# Fitting a minibinder to a carbohydrate deacetylase

This site on a carbohydrate deacetylase from Eubacteriales poses a mixed chemical problem. Aromatic side chains, which favor burial, lie among acids and backbone groups, which need polar partners once water is displaced. An 87-residue helical minibinder has to accommodate both.

Target sequence: MKKVIINADDFGLTKGVSLGILDSMEKGVVTETTAMANGLYIKEAIEEAKVRGIKNIGVHLTLTWGKPILPKEEIKSIVSEEGNFHRRIDLVENINYEEVKKEFKAQIEKIISMGIVPTHLDGHHHAFAFTNEGLDVVFELAKEYNLPVRCPFIENLNYFKDNNIKTTDDMCIDFYNEGVSEDYLIKVLENAKDGEVLEIMCHPAYVDEDLINATSYNKHRAEEFRVLTSEKIKTYINENNIELIGFNEI

Starting binder: MLSEEEKKRVKEAVKEFEDFLKFVLNHRLFKKFEKAIKGFDSEEAEKRANRFINWFIYDYYDDFDKEEIKELRKLMKKALKKFVKKN

The predicted pose of the binder on its target:
């Protein structure tokens, strides 16, 4: 039995992203999503998820897009002078542990305040994982909230285990850009290992103007939606002893 | 095949990748990755290196065309090899 989580990033970023994700969970094979507390459409996205009875929602912790939840005066080490997050984590100088912790906790608590019981933690652009401070904060918060954490690189699994952090056994990050095809996704599923949990990262969306203005990765999300809702993929999963699961089941 | 403008974009992107490698030099999770690929001497080490490079390209340069991405992969792999040998 192969166990697979198909996790759609960026829930709440825009209306098109959010509705595309929810449709791909209802009509397709997506089993989890992960919410950006600072997303342009986050409030409406959460309300729509509740209306549809969709509960498999994690927190997509963000340091690299948009504005923080907290006032810039409390978190100067992680924002520009204009009060925006930097677009890349390596542009952050002298990151401050307590400021990251306050902001990430505010992001988690905002999602909880909207009536969601988060299923896991992960990071936009995996950004927290490339600083020692961000990594330590997320591990602390994962223990505080009793949540698993996405591990994007398999060579780090023992570090997660040694720190008592629940995660999956493997992850596919290459279902992206030119890697978006039915044939590639089938190959990933075919190569999944019995008795292990594989997470597949994805970004399905309906492409709207807010998305085009928010990120350069925009048009390919429509093809992700098509693949993740296709009859070919659904049939393959049904016929090949693949159990689609969420983070609550690991 | 690349225009002069495309060559300049690629060169600047490779420099940003080199700056990122310096940024993560002493990061705990990057050290484990670095150790896993240090020799570039197995199919598995090559796969892990390519996965890391693809992640960086996809997160920051997904608007580059196929020829630019091909050149980025080549040059970033060379930069990564040089970086892990030094450190």
């Amino acid at each position: 039995m192969k166990k697979v989580i198909i996790n759609a990033d960026d829930f709440g970023l825009t209306k098109g992203v959010s509705l595309g994700i929810l449709d791909s969970m209802e009509k397709g094979v997506v089993t989890e999503t992960t919410a950006m507390a600072n997303g342009l459409y986050i409030k409406e996205a959460i309300e729509e998820a509740k209306v549809r009875g969709i509960k498999n929602i994690g927190v997509h912790l963000t340091l690299t897009w948009g504005k923080p939840i907290l006032p810039k005066e409390e978190i100067k080490s992680i924002v520009s002078e204009e009060g925006n997050f930097h677009r890349r984590i390596d542009l952050v100088e002298n990151i401050n542990y307590e400021e990251v912790k306050k902001e990430f906790k505010a992001q988690i608590e905002k999602i909880i305040s909207m009536g969601i019981v988060p299923t896991h933690l992960d990071g936009h652009h995996h950004a927290f994982a490339f600083t020692n401070e961000g990594l330590d904060v997320v591990f602390e918060l994962a223990k505080e909230y009793n949540l698993p954490v996405r591990c994007p690189f398999i060579e780090n699994l023992n570090y997660f285990k040694d720190n008592n952090i629940k995660t999956t056994d493997d992850m596919c990050i290459d279902f992206y850009n030119e890697g978006v095809s039915e044939d590639y996704l089938i190959k990933v599923l075919e190569n999944a290992k019995d008795g292990e949990v594989l997470e597949i990262m994805c970004h399905p969306a309906y492409v709207d103007e807010d998305l085009i203005n928010a990120t350069s990765y925009n048009k390919h999300r429509a093809e992700e939606f098509r693949v993740l809702t296709s009859e070919k993929i659904k049939t393959y999963i049904n016929e090949n002893n693949i159990e689609l699961i969420g983070f609550n089941e690991i | 095949m690349l225009s002069e403008e495309e060559k300049k974009r690629v060169k600047e992107a490779v420099k940003e990748f080199e700056d990122f490698l310096k940024f993560v030099l002493n990061h705990r999770l990057f050290k484990k990755f670095e150790k896993a690929i240090k020799g570039f001497d197995s199919e598995e080490a090559e796969k892990r290196a390519n996965r890391f490079i693809n992640w960086f390209i996809y997160d920051y340069y997904d608007d580059f065309d196929k020829e630019e991405i091909k050149e980025l992969r080549k040059l970033m792999k060379k930069a990564l090899k040089k970086f892990v040998k030094k450190n």

Every structure and binding outcome here is predicted, not measured. Each variant is built on and compared with the parent, the best design so far. Residues mentioned with numbers below 80 belong to the binder, and all higher ones to the target.

## 1. p.Phe33Val + p.Arg48Tyr

The binder's Phe33 (helix 2) and Arg48 (helix 3) both rest against the target's Glu155, the arginine through a salt bridge. The variant is predicted to bind more loosely than the parent. Val33 only grazes Glu155, and Tyr48 touches it without pairing charges. Either loss could be responsible.

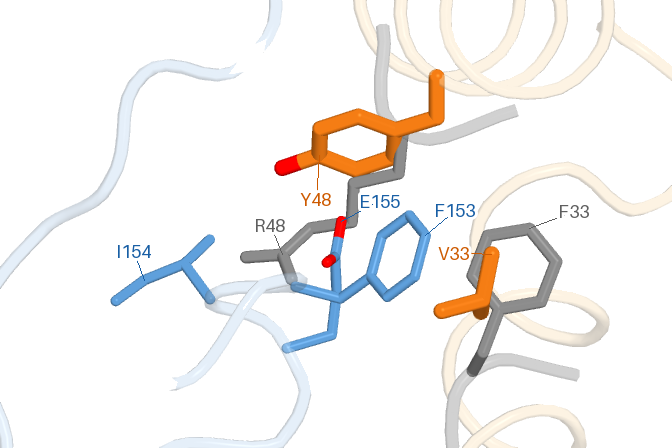
Mutations p.Phe33Val + p.Arg48Tyr near the target's Phe153, Ile154 and Glu155, with old side chains gray, new ones orange and target residues blue. Only one of the repeated predictions is pictured each time, with dashes for its possible hydrogen bonds; the text goes by what most predictions agree on, which may be fewer bonds.

## 2. p.Arg51Ala

Arg51, in helix 3, hydrogen-bonds to the target's backbone at Pro152 and Met171, pairs with Asp170 and leans on Ile173. Per the model, the mutation probably impairs recognition. Alanine makes no lasting contact, presumably lacking both the reach and the hydrogen-bond donors.

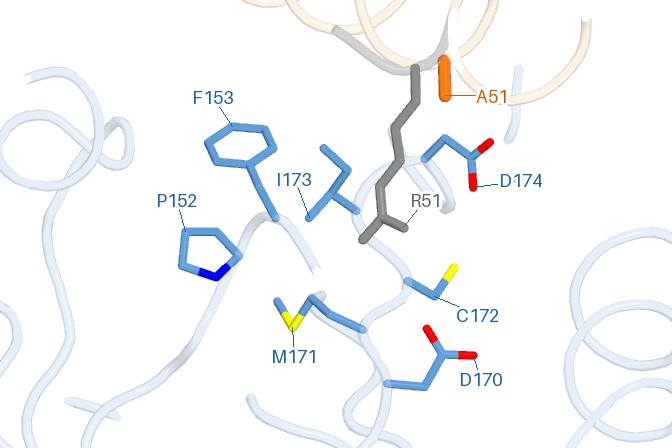
Mutation p.Arg51Ala beside the target's Pro152, Asp170 and Met171.

## 3. p.Arg73Glu

Arg73, in helix 4, forms a salt bridge with the target's Glu178. The computed change in binding is a large decrease. The model cannot place the binder reliably, perhaps because one acid now faces another.

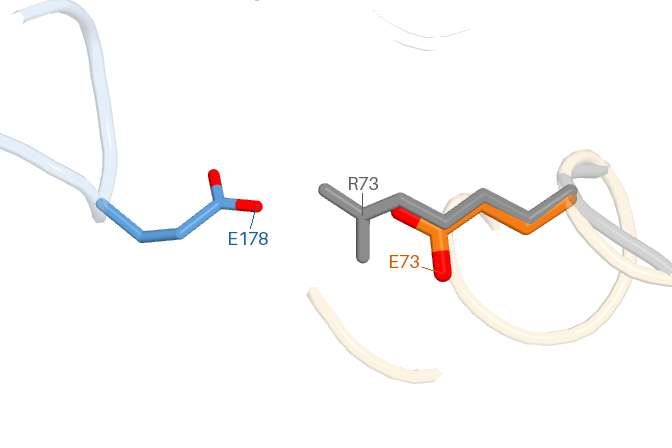
Mutation p.Arg73Glu, overlaid on the parent's pose, near the target's Glu178.

## 4. p.Phe23Met

Phe23, in helix 1, lies against the target's Ile89, Asp90 and Thr131. Benchmarked against the parent, the variant ranks lower for predicted binding. Met23 keeps only Asp90, suggesting that a flexible chain covers this patch less well than a flat ring.

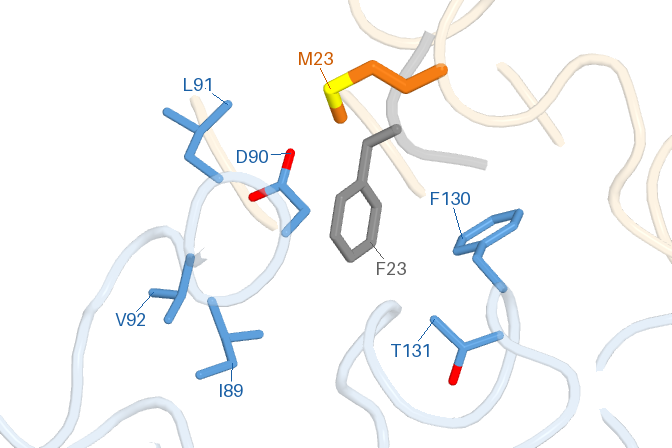
Mutation p.Phe23Met among the target's Ile89, Asp90 and Thr131.

## 5. p.Phe23Tyr + p.Arg51Glu

Here the ring beside Ile89 gains a hydroxyl, and the arginine beside Asp170 reverses its charge. Swapped into the parent, the pair sharply impairs modelled binding. No dependable complex emerges. Glutamate seems ill suited to backbone carbonyls and a nearby acid, though the tyrosine may contribute.

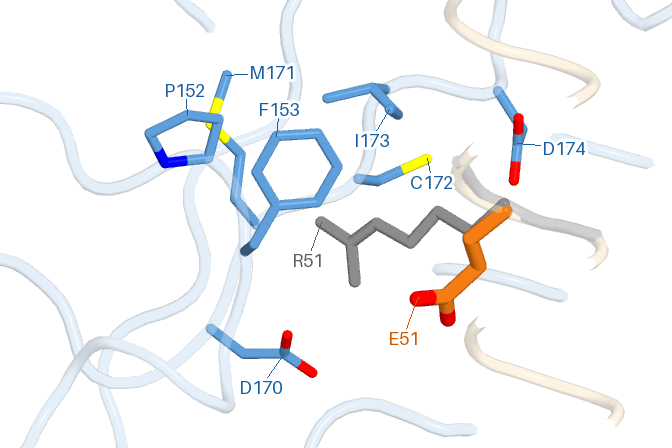
Mutation p.Arg51Glu, overlaid on the parent's pose, near the target's Pro152, Asp170 and Met171.

## 6. p.Val24Gln + p.Phe33Met

Val24, in helix 1, touches the target's Phe130, while Phe33 meets Glu155. The variant's predicted affinity comes out far behind the parent's. Its placement is uncertain. A polar amide may sit poorly against Phe130, but the two mutations cannot be separated.

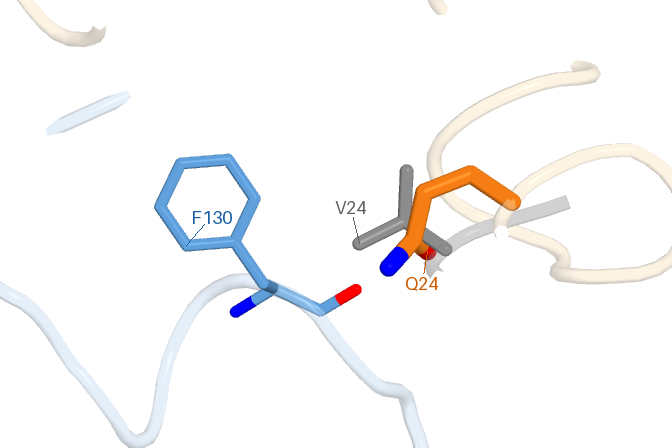
Mutation p.Val24Gln beside the target's Phe130.

## 7. p.Phe20Met

Phe20, in helix 1, contacts the target's Asp90 and Phe130. Predicted binding is about on par with the parent. Met20 keeps both partners, so hydrophobic bulk appears sufficient here. The mutation is not carried forward.

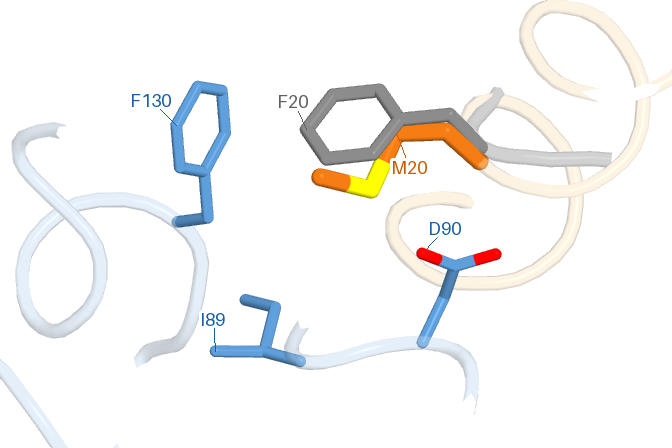
Mutation p.Phe20Met beside the target's Ile89, Asp90 and Phe130.

## 8. p.Tyr58Asn

Tyr58, in helix 3, lies along the target's Tyr176 and Asn177, hydrogen-bonding to Glu178 and, through its own backbone, to Tyr176. The model suggests that the mutation enhances recognition, and this variant becomes the parent.

Asn58 retains only the Tyr176 interactions, and Arg73 loses its salt bridge. These contacts do not explain the gain, though a smaller residue may sit more easily against this loop.

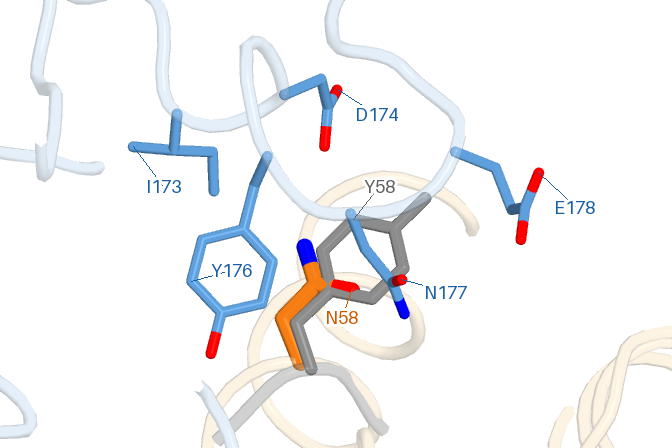
Mutation p.Tyr58Asn beside the target's Tyr176, Asn177 and Glu178.

## 9. p.Arg28Lys

Arg28, in helix 2, forms a salt bridge with the target's Asp136 and hydrogen-bonds to Asn132 and Tyr159. Computed binding shows a large decrease. Lys28 merely touches Asn132, and neighboring His27 loses hydrogen bonds to the target's backbone. Arginine's broad guanidinium group probably links partners that a single amine cannot.

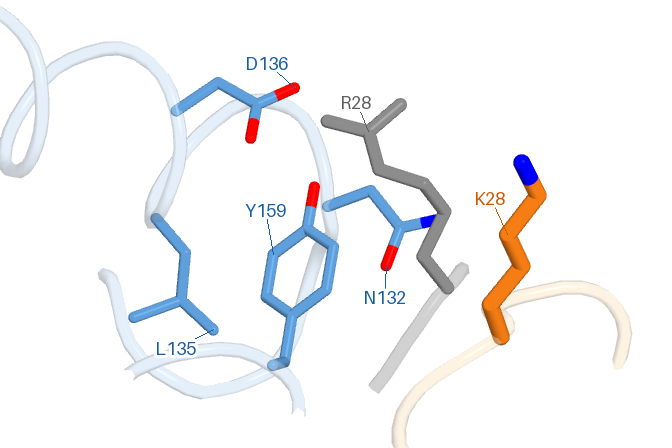
Mutation p.Arg28Lys among the target's Asn132, Asp136 and Tyr159.

## 10. p.Arg51Lys

In this parent, Arg51 bonds to the backbone of Pro152 and Met171 and touches Ile173. The variant ranks far below the parent for predicted binding. The model finds no trustworthy arrangement, implying that positive charge alone is not enough.

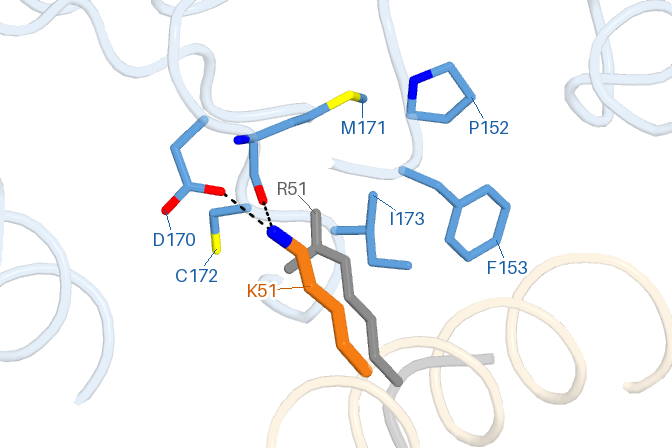
Mutation p.Arg51Lys near the target's Pro152, Met171 and Ile173.

## 11. p.Phe23Ile + p.Asn54Lys

Phe23 covers Ile89, Asp90 and Thr131, while Asn54, in helix 3, just brushes the target's Asp174. Together the mutations severely impair modelled binding. Lys54 settles against Asp174, but Ile23 trades the ring's partners for Leu91, and His27 loses backbone bonds. The missing ring is a plausible cause, although it is not isolated here.

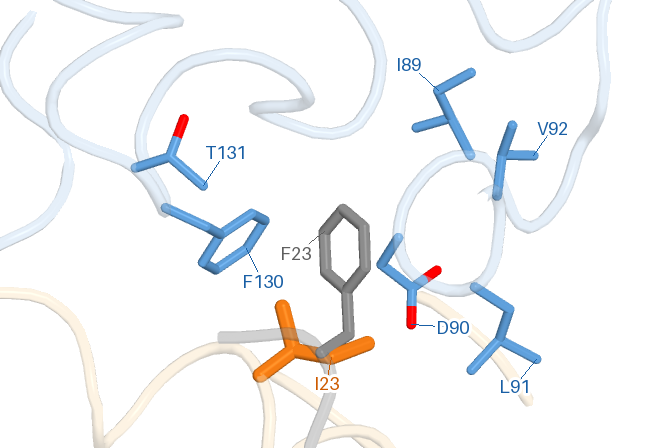
Mutation p.Phe23Ile near the target's Ile89, Asp90, Leu91 and Thr131.

## 12. p.Glu16Lys + p.Phe23Tyr

Glu16, in helix 1, pairs with the target's Arg88, and Phe23 occupies the Ile89 patch. Expected affinity falls far behind the parent's. No convincing complex forms in the model. Lys16 could repel Arg88, or the tyrosine hydroxyl could crowd its surroundings.

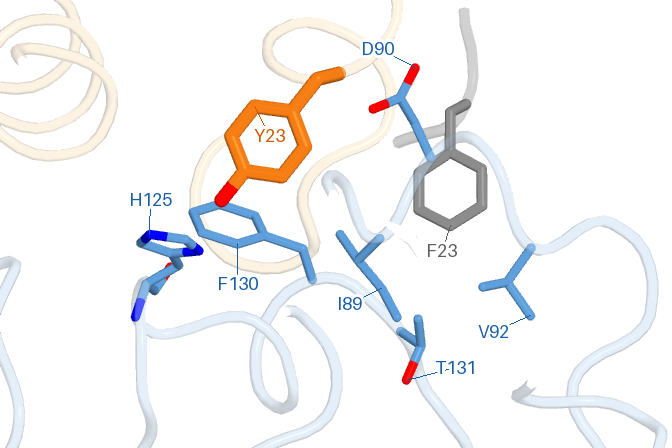
Mutation p.Phe23Tyr, overlaid on the parent's pose, near the target's Ile89, Asp90 and Thr131.

## 13. p.Asn26Thr + p.Arg51Phe

Asn26, in a binder loop, skims the target's Asn132, while Arg51 holds the backbone at Pro152 and Met171. The variant is predicted to bind much more loosely. Its position is unresolved. Phenylalanine cannot donate arginine's hydrogen bonds, a likely cost, while the threonine's share is unknown.

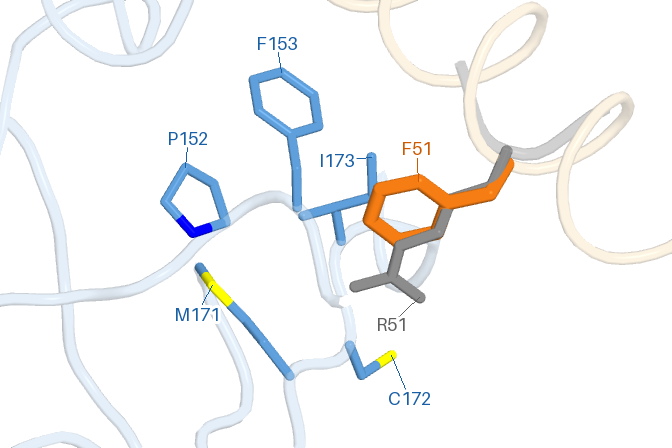
Mutation p.Arg51Phe near the target's Pro152, Met171 and Ile173.

## 14. p.Phe33Ile + p.Asp62Ala

Phe33 touches Glu155. Asp62, in the loop after helix 3, hydrogen-bonds to the target's Tyr176 and Ser216 and touches Tyr217. Per the model, the pair probably enhances recognition, and both mutations join the parent.

Ile33 reaches Phe130 and Phe153 as well as Glu155. Ala62 stays against both tyrosines, and its backbone bonds to Asn177. Better hydrophobic fit at either position could account for the gain.

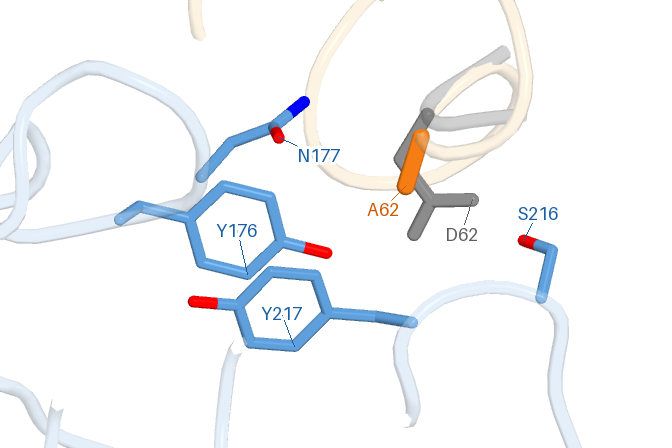
Mutation p.Asp62Ala among the target's Tyr176, Asn177, Ser216 and Tyr217.

## 15. p.Arg51Glu

Arg51 now touches Phe153 and Ile173 alongside its bonds to the target's backbone. The computed effect is a steep decrease in binding. The binder again cannot be placed with confidence. Glutamate alone is enough, probably because it presents negative charge where the backbone needs donors.

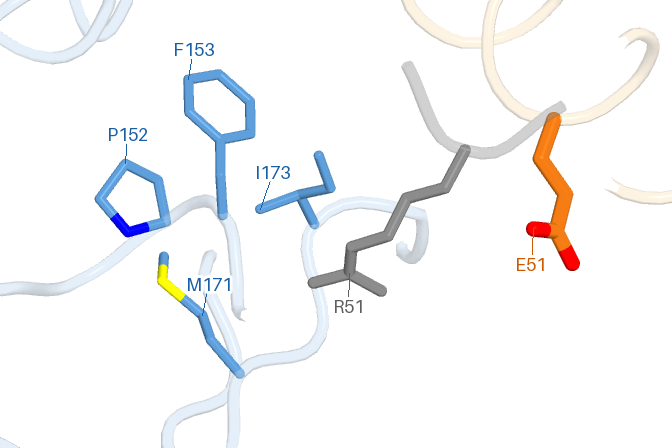
Mutation p.Arg51Glu near the target's Pro152, Phe153, Met171 and Ile173.

## 16. p.Val24Ala + p.Ile33Met

Val24 and Ile33 both contact the target's Phe130, with Ile33 also meeting Phe153 and Glu155. Against the parent, this variant ranks lower for predicted binding. Ala24 hardly reaches Phe130, and Met33 loses it while keeping the others. Thinner coverage of that ring may explain the decline.

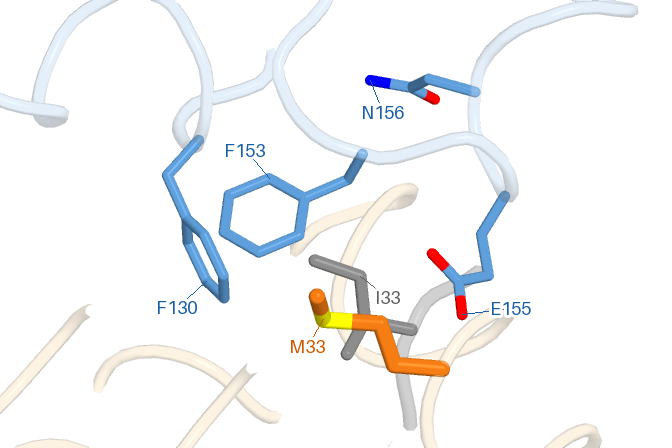
Mutation p.Ile33Met beside the target's Phe130, Phe153 and Glu155.

## 17. p.Asp59Ser + p.Ile69Arg

Asp59, in helix 3, rests on the target's His125, and Ile69, in helix 4, makes glancing contact with Asn177. Swapped in together, the mutations boost modelled binding, giving a new parent.

Ser59 hydrogen-bonds to His125 through its backbone, and the binder's Trp55 gains a bond to that histidine's backbone. Arg69 lies against Asn177 and pairs with Glu178. Either set of polar contacts could be helping.

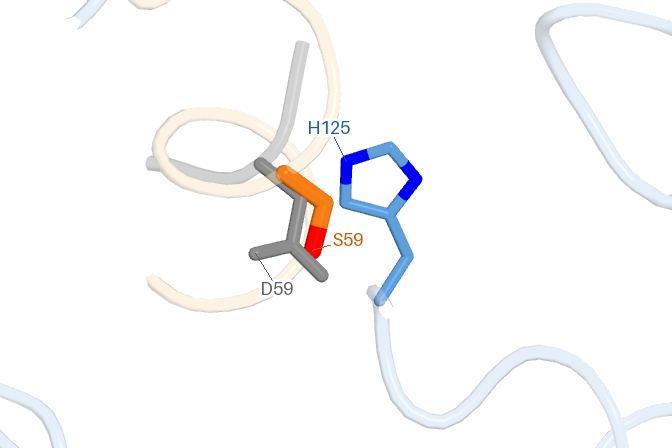
Mutation p.Asp59Ser beside the target's His125.

## 18. p.Arg28Lys + p.Arg51Lys

Arg28 links Asn132, Asp136 and Tyr159, while Arg51 bonds to the backbone of Pro152 and Met171. Predicted affinity comes out far behind the parent's. Lys51 preserves those bonds and pairs with Asp170, but Lys28 only touches Tyr159, and helix 1 loses contacts. The broken Arg28 network looks the likelier cause, though each mutation scored badly alone on an earlier parent.

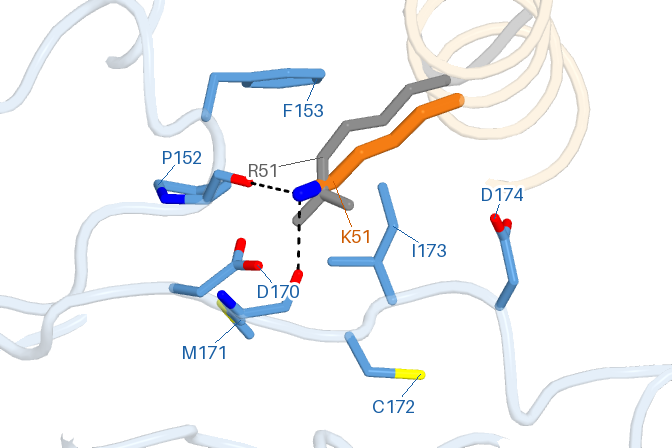
Mutation p.Arg51Lys near the target's Pro152, Asp170 and Met171.

## What the target wants

The best design is variant 17, carrying p.Phe33Ile + p.Tyr58Asn + p.Asp59Ser + p.Asp62Ala + p.Ile69Arg. It has a confidently modelled interface and ranks far above the start for predicted binding.

Final binder: MLSEEEKKRVKEAVKEFEDFLKFVLNHRLFKKIEKAIKGFDSEEAEKRANRFINWFINSYYADFDKEERKELRKLMKKALKKFVKKN

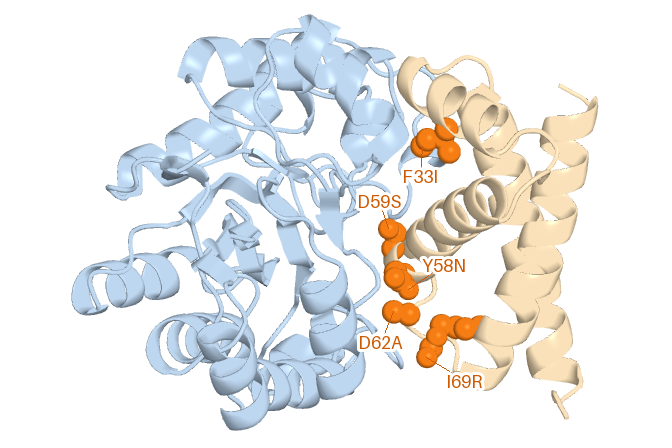
The final complex, with the target pale blue, the binder pale orange and side chains that differ from the start as orange spheres.

The predictions favor hydrophobic cover for the target's Phe130 and Phe153, supplied by binder residues including Val24, Ile33 and the never-mutated Phe52 and Trp55. Position 20 accepts phenylalanine or methionine, while position 23 does best with phenylalanine.

Around that core, they favor arginine at 28 for Asp136 and its neighbors, and at 51 for the backbone of Pro152 and Met171. Asparagine is preferred to tyrosine at 58. With less certainty, since these positions changed only in pairs, they favor Ser59 by His125, Ala62 by Tyr176, and the charge pairs Glu16–Arg88, Arg48–Glu155 and Arg69–Glu178.

The models argue against acids at 51 or 73, against uncovering Phe130, and against treating lysine as a substitute for arginine at 28 or 51.